# A helical minibinder against a Uma2 family endonuclease

The starting design was an 81-residue minibinder that rested its third and fourth helices against a Uma2 family endonuclease from Oscillospiraceae, or possibly one domain of that protein. All structures and binding outcomes described here were predicted by computer, and none was measured.

Target sequence: MAAPISGSCERIEGERVCLDVPTTSHQLVLAELIRQLTNFLEGKPCRAIPAPFEVCLFEKNTVVQPDITVICDKSKLNERGCKGAPEMVVEIISPGSLRHDRLVKFNLYQRAGVRELWLVDLASSSIEVFLLKDGLLLLHEVYTSKDTAKVNSLEGCYIEVNKVFM

Starting binder sequence: NLGGLSIKELAKLAVKASKEGDEERFREVLRALGYAVENVEDVKEMISYMKKFGMPDETSVEAVIEVSRLVVKFRKEARAQ

The binder's third helix lay along target residues Lys133, Asp134, Leu136 and Leu138, presenting Val40, Val43, Lys44 and Ile47. Its fourth helix bridged a helix and several strands of the target. At one end, binder Glu58 and Glu62 met target His100 and Arg99. In the middle, binder Val61, Ile65, Ser68 and Val72 covered a largely hydrophobic surface that included target Phe106, Phe130 and Leu139. Binder Arg69 and Lys76 formed salt bridges with target Glu128 and Glu141, respectively.

Each round tested one or two substitutions on the baseline, the best design up to that point.

## Round 1: K44N

The bottom line on K44N was much poorer predicted binding. Lys44, on the binder's third helix, had formed a salt bridge with Asp134 in a target loop. The shorter, uncharged asparagine only grazed Asp134 and Leu136, suggesting that this position needed reach, positive charge or both.

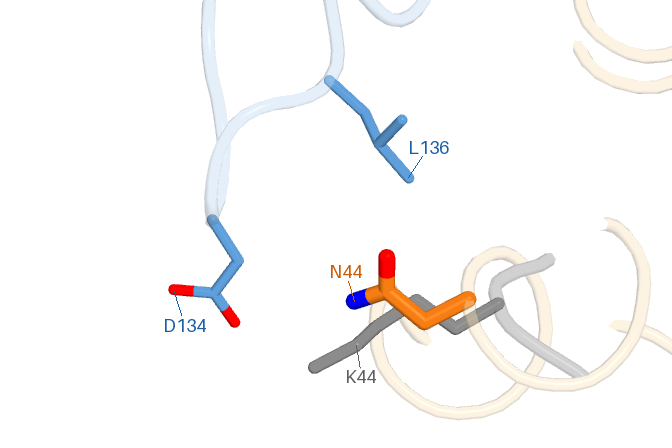
K44N beside target Asp134 and Leu136, with the old side chain in gray, the new one in orange and target residues in blue. Dashes in these pictures mark polar contacts in a single prediction; some don't hold up in repeat predictions, and the text doesn't count them.

## Round 2: E66L and K76E

For E66L with K76E, predicted binding moved sharply downward. Both sat on the binder's fourth helix, where position 66 had no lasting target contact as either residue. Lys76 had paired with target Glu141 and hydrogen-bonded to the backbone of Val142. Glutamate gave up both interactions and placed a negative charge near Glu141, while binder Ser68 lost contact with target Leu139. Charge reversal was the likelier cause, although it was not tested alone.

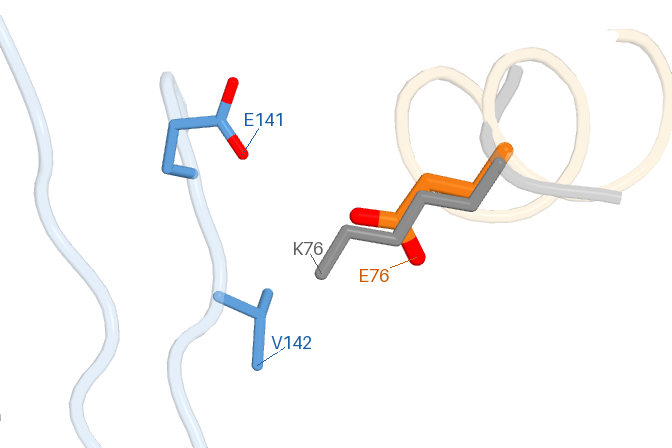
K76E with target Glu141 and Val142.

## Round 3: M50L

M50L probably made no real difference to predicted affinity. Neither hydrophobic residue at this third-helix position consistently touched the target. Binder Arg69 lost its packing against target Glu128, evidently at little cost, and the baseline was retained.

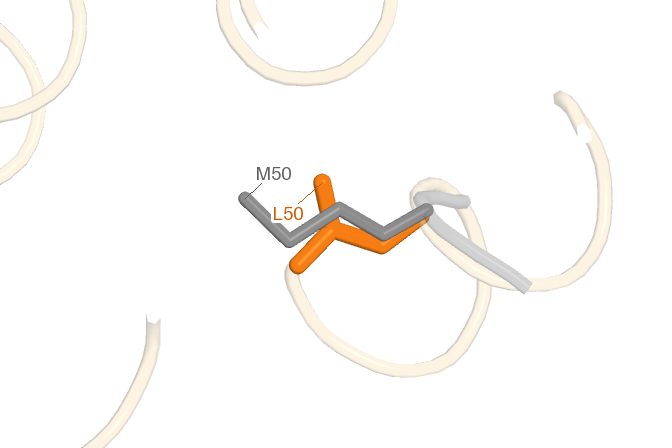
M50L, with no target residue near enough to draw.

## Round 4: V72I

Following V72I, the complex showed severely impaired binding in the model. Valine and isoleucine both rested against target Leu139 from the binder's fourth helix, so the contacts did not explain the loss. One possibility was that the site left little room for an extra carbon.

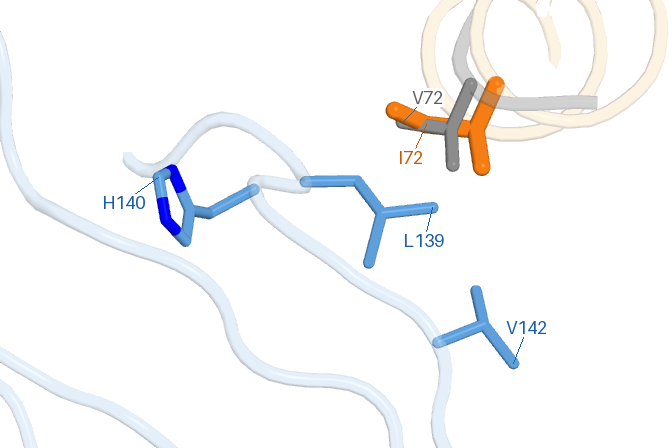
V72I with target Leu139, His140 and Val142.

## Round 5: V72E

V72E came down to poorer predicted binding. Glutamate preserved valine's contact with target Leu139 but brought its carboxylate close to target Glu141, where repulsion was plausible. The penalty was nevertheless smaller than for isoleucine, perhaps because an unbranched, flexible chain could adjust more easily. Val72 stayed.

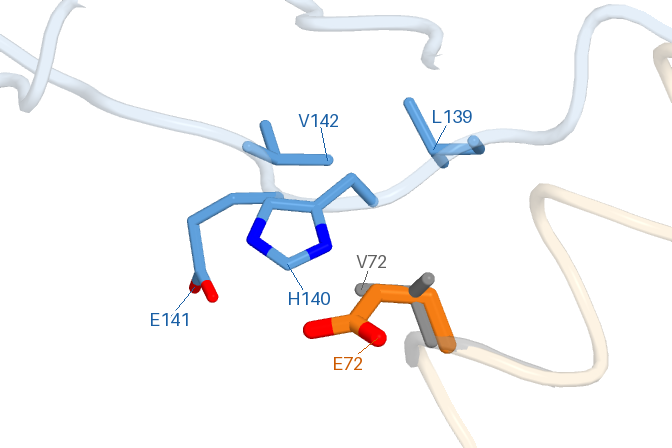
V72E with target Leu139, His140, Glu141 and Val142.

## Round 6: S68W

With S68W, the direction of predicted binding was steeply downward. Ser68, midway along the binder's fourth helix, had nestled against target Leu139. Tryptophan found no stable partner, and the binder adopted a different pose. The large, rigid indole probably could not fit the original arrangement.

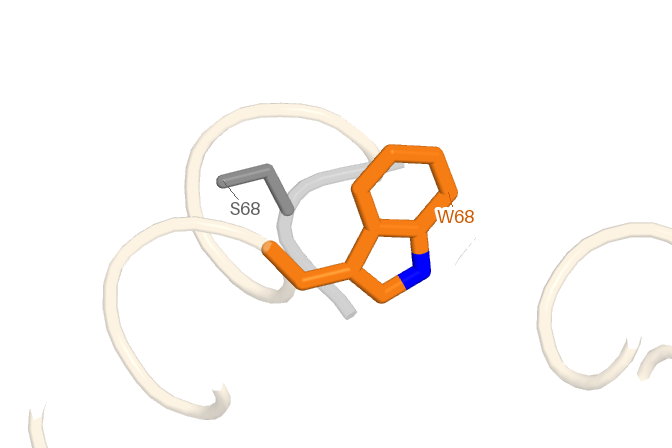
S68W, with the old binder laid onto the new pose and no target residue near enough to draw.

## Round 7: E62Y

E62Y read as a large gain in predicted affinity, and it entered the baseline. Glu62, on the binder's fourth helix, had formed a salt bridge with target Arg99 and touched Leu103. Tyrosine surrendered the charge pair and lay against both residues, while neighbouring binder Val61 lost contact with target Phe106. A broader nonpolar surface probably suited the leucine and the long arginine side chain better than a carboxylate, which is costly to strip of water.

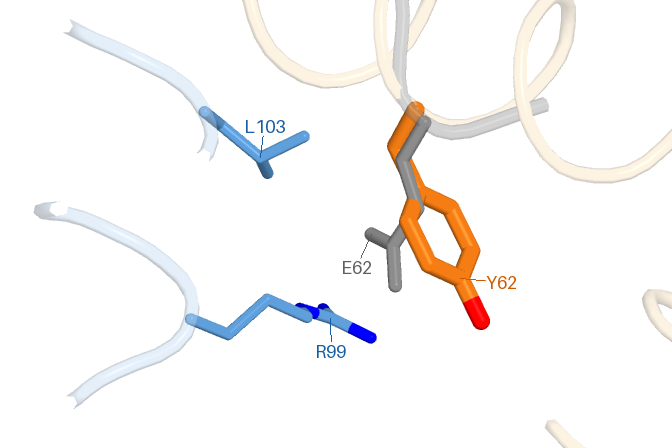
E62Y with target Arg99 and Leu103.

## Round 8: V43Y and V61L

Following V43Y and V61L, the complex showed improved predicted binding, and both were carried forward with Tyr62. On the binder's fourth helix, Val61 had been touching only target Asn107, whereas leucine also reached Leu103 and Phe106. On the third helix, Val43 had by then been contacting target Leu136 and Leu138. Tyrosine kept only Leu138, which binder Val40 ceased to touch. Fuller hydrophobic packing by Leu61 offered a reasonable explanation, but the two contributions could not be separated.

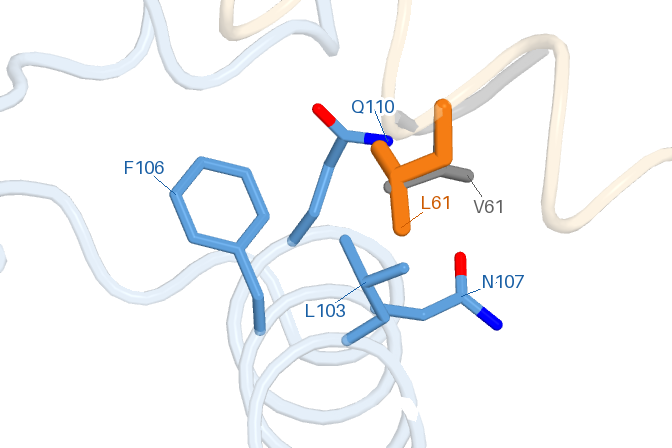
V61L with target Leu103, Phe106, Asn107 and Gln110.

## Round 9: K44R

The upshot of K44R was essentially unaffected predicted binding, so lysine remained. Arginine exchanged the salt bridge with target Asp134 for a hydrogen bond to that residue's backbone and contact with Leu136. Taken with the asparagine result, this suggested that a long, basic side chain mattered more than one particular ion pair.

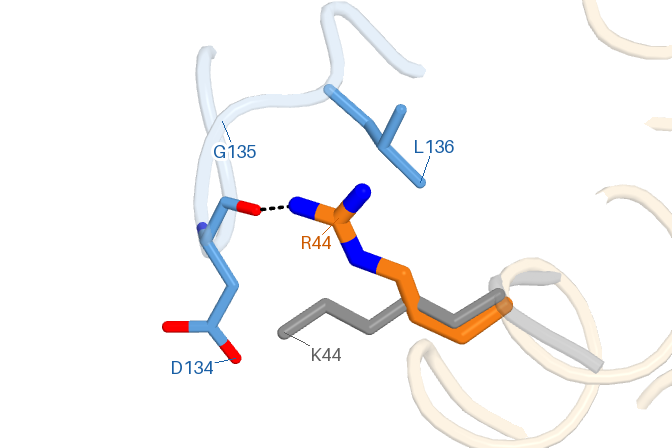
K44R with target Asp134, Gly135 and Leu136.

## Round 10: Y62M and S68M

For Y62M with S68M, predicted binding moved in neither direction, and the pair was not adopted. Met62 still covered target Arg99 and Leu103 but lacked the hydrogen bond that Tyr62 made to Arg99 in this baseline. Ser68 had been touching target Leu138 and Leu139 and hydrogen-bonding to the latter's backbone. Methionine dropped that bond, kept both leucine contacts and extended to Phe130.

Elsewhere, binder Val40 regained target Leu138, and binder Lys44 lost its salt bridge. Gains and losses may have cancelled. Position 68 could evidently hold a flexible chain larger than serine, at least in this combination.

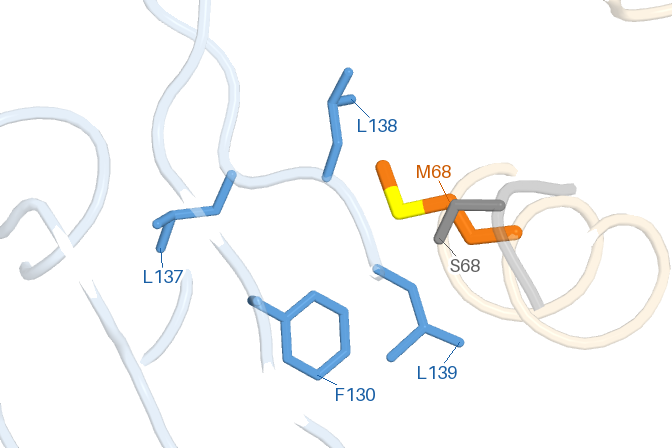
S68M with target Phe130, Leu137, Leu138 and Leu139.

## Round 11: V40W

The reading on V40W was a loss in predicted affinity. Val40, on the binder's third helix, had leaned against target Lys133. Tryptophan kept that contact, hydrogen-bonded to the Lys133 backbone and touched Asp134. However, binder Lys44 lost both its packing and its salt bridge with Asp134. The indole may have crowded out a more useful neighbour, and even the removal of a like-charge approach between binder Glu41 and Asp134 did not compensate.

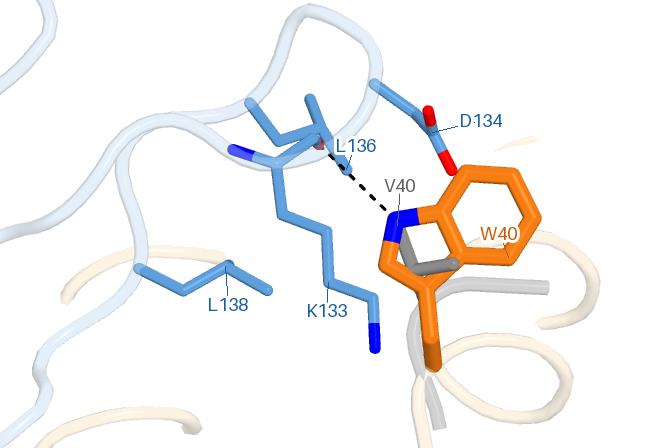
V40W with target Lys133, Asp134, Leu136 and Leu138.

## Round 12: K8E and S60I

After K8E and S60I, the complex showed practically unchanged predicted binding. Position 8 lay on the binder's first helix and position 60 on its fourth, and neither engaged the target before or after. That probably explained why a charge reversal and a new hydrophobic group mattered so little. Neither was kept.

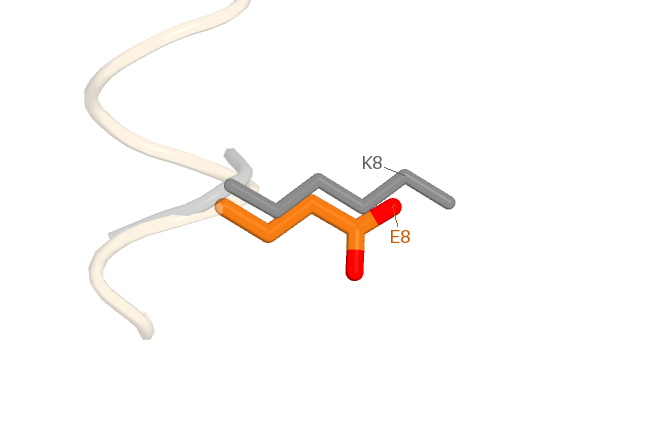
K8E, with no target residue near enough to draw.

## Round 13: G34A

The net result of G34A was about the same predicted binding, and glycine was retained. Alanine generally favors helices, but this second-helix position made no persistent target contact with either residue. Binder Lys44 gained a hydrogen bond to the backbone of target Asp134 without evident benefit.

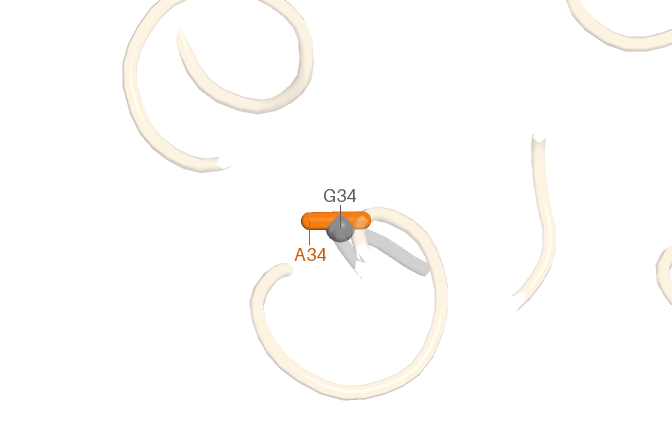
G34A, with no target residue near enough to draw.

## Round 14: I47A and K76P

I47A with K76P sent predicted binding far downward. The variant could not be placed reliably on the target, so its contacts were unknown. Alanine removed most of the side chain that had met target Leu136 from the binder's third helix. Proline could not reproduce lysine's bonds to target Glu141 and Val142, and might also have distorted the fourth helix. Either substitution could have been responsible.

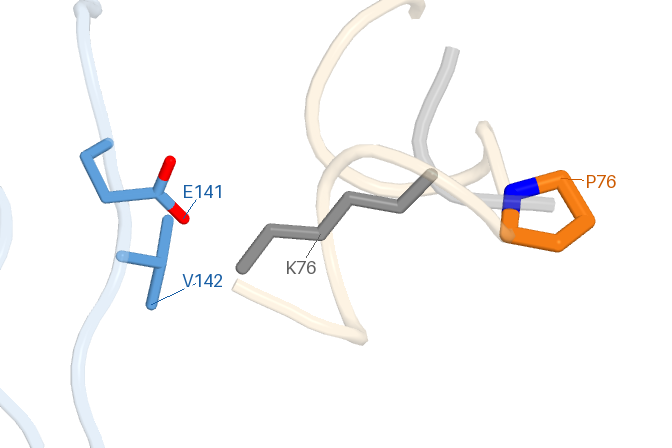
K76P with target Glu141 and Val142, the variant laid onto the earlier design's pose.

## Round 15: S68D and K76I

The assessment of S68D with K76I was a large loss in predicted affinity, again without a trustworthy binding geometry. In the baseline pose, aspartate would have put a charge where serine met target Leu138 and Leu139. Isoleucine would have offered neither a charge for target Glu141 nor a side-chain hydrogen bond for Val142. Both were plausible liabilities, and neither was isolated.

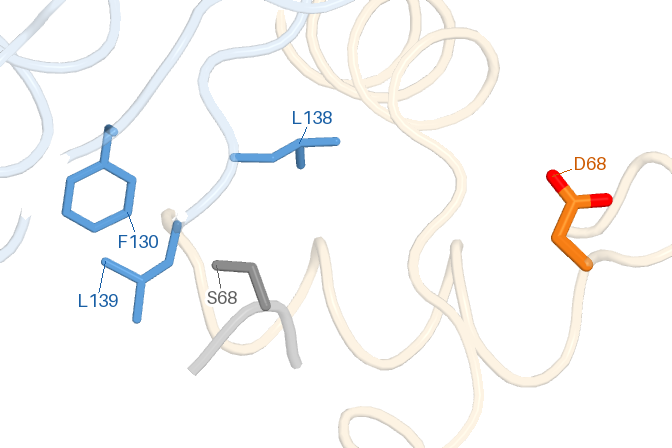
S68D with target Phe130, Leu138 and Leu139, the variant laid onto the earlier design's pose.

## The resulting design

The best design emerged from round 8 and carried V43Y, V61L and E62Y. Its interface was modelled with confidence, and its predicted binding was far better than that of the starting design.

Final binder sequence: NLGGLSIKELAKLAVKASKEGDEERFREVLRALGYAVENVEDYKEMISYMKKFGMPDETSLYAVIEVSRLVVKFRKEARAQ

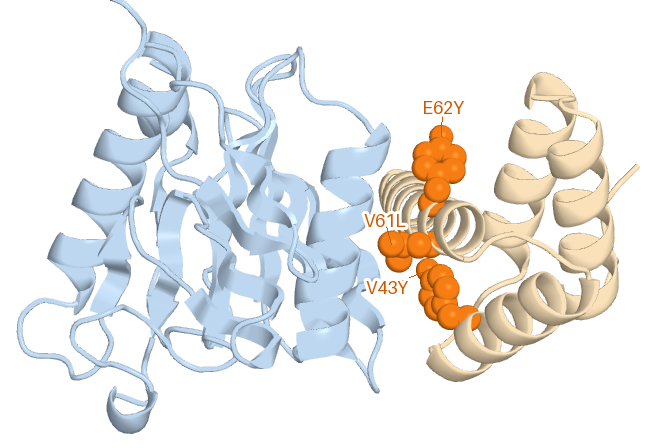
The whole final complex, with the target in pale blue, the binder in pale orange and side chains that differ from the start as orange spheres.

## What the target wanted from a binder

The predictions favored nonpolar coverage of the target helix bearing Arg99, Leu103 and Phe106. Tyrosine at binder position 62 gave the clearest gain, and Leu61 helped in combination with Tyr43, which met target Leu138. Binder Ile47 and Ile65 supplied further hydrophobic packing, while Glu58 and Arg69 paired with target His100 and Glu128, although none of these was tested individually.

Near the target's acidic residues, the predictions favored long, basic side chains: lysine or arginine at binder position 44 beside Asp134, and lysine at 76 beside Glu141. Every variant lacking Lys76 fared much worse, though each carried a second substitution.

Against target Leu139, they favored valine at binder position 72 and serine at 68, where methionine was tolerated alongside Y62M. They argued against tryptophan at 40 or 68, isoleucine at 72, asparagine at 44, and acidic side chains near target Glu141 or the leucines around position 68.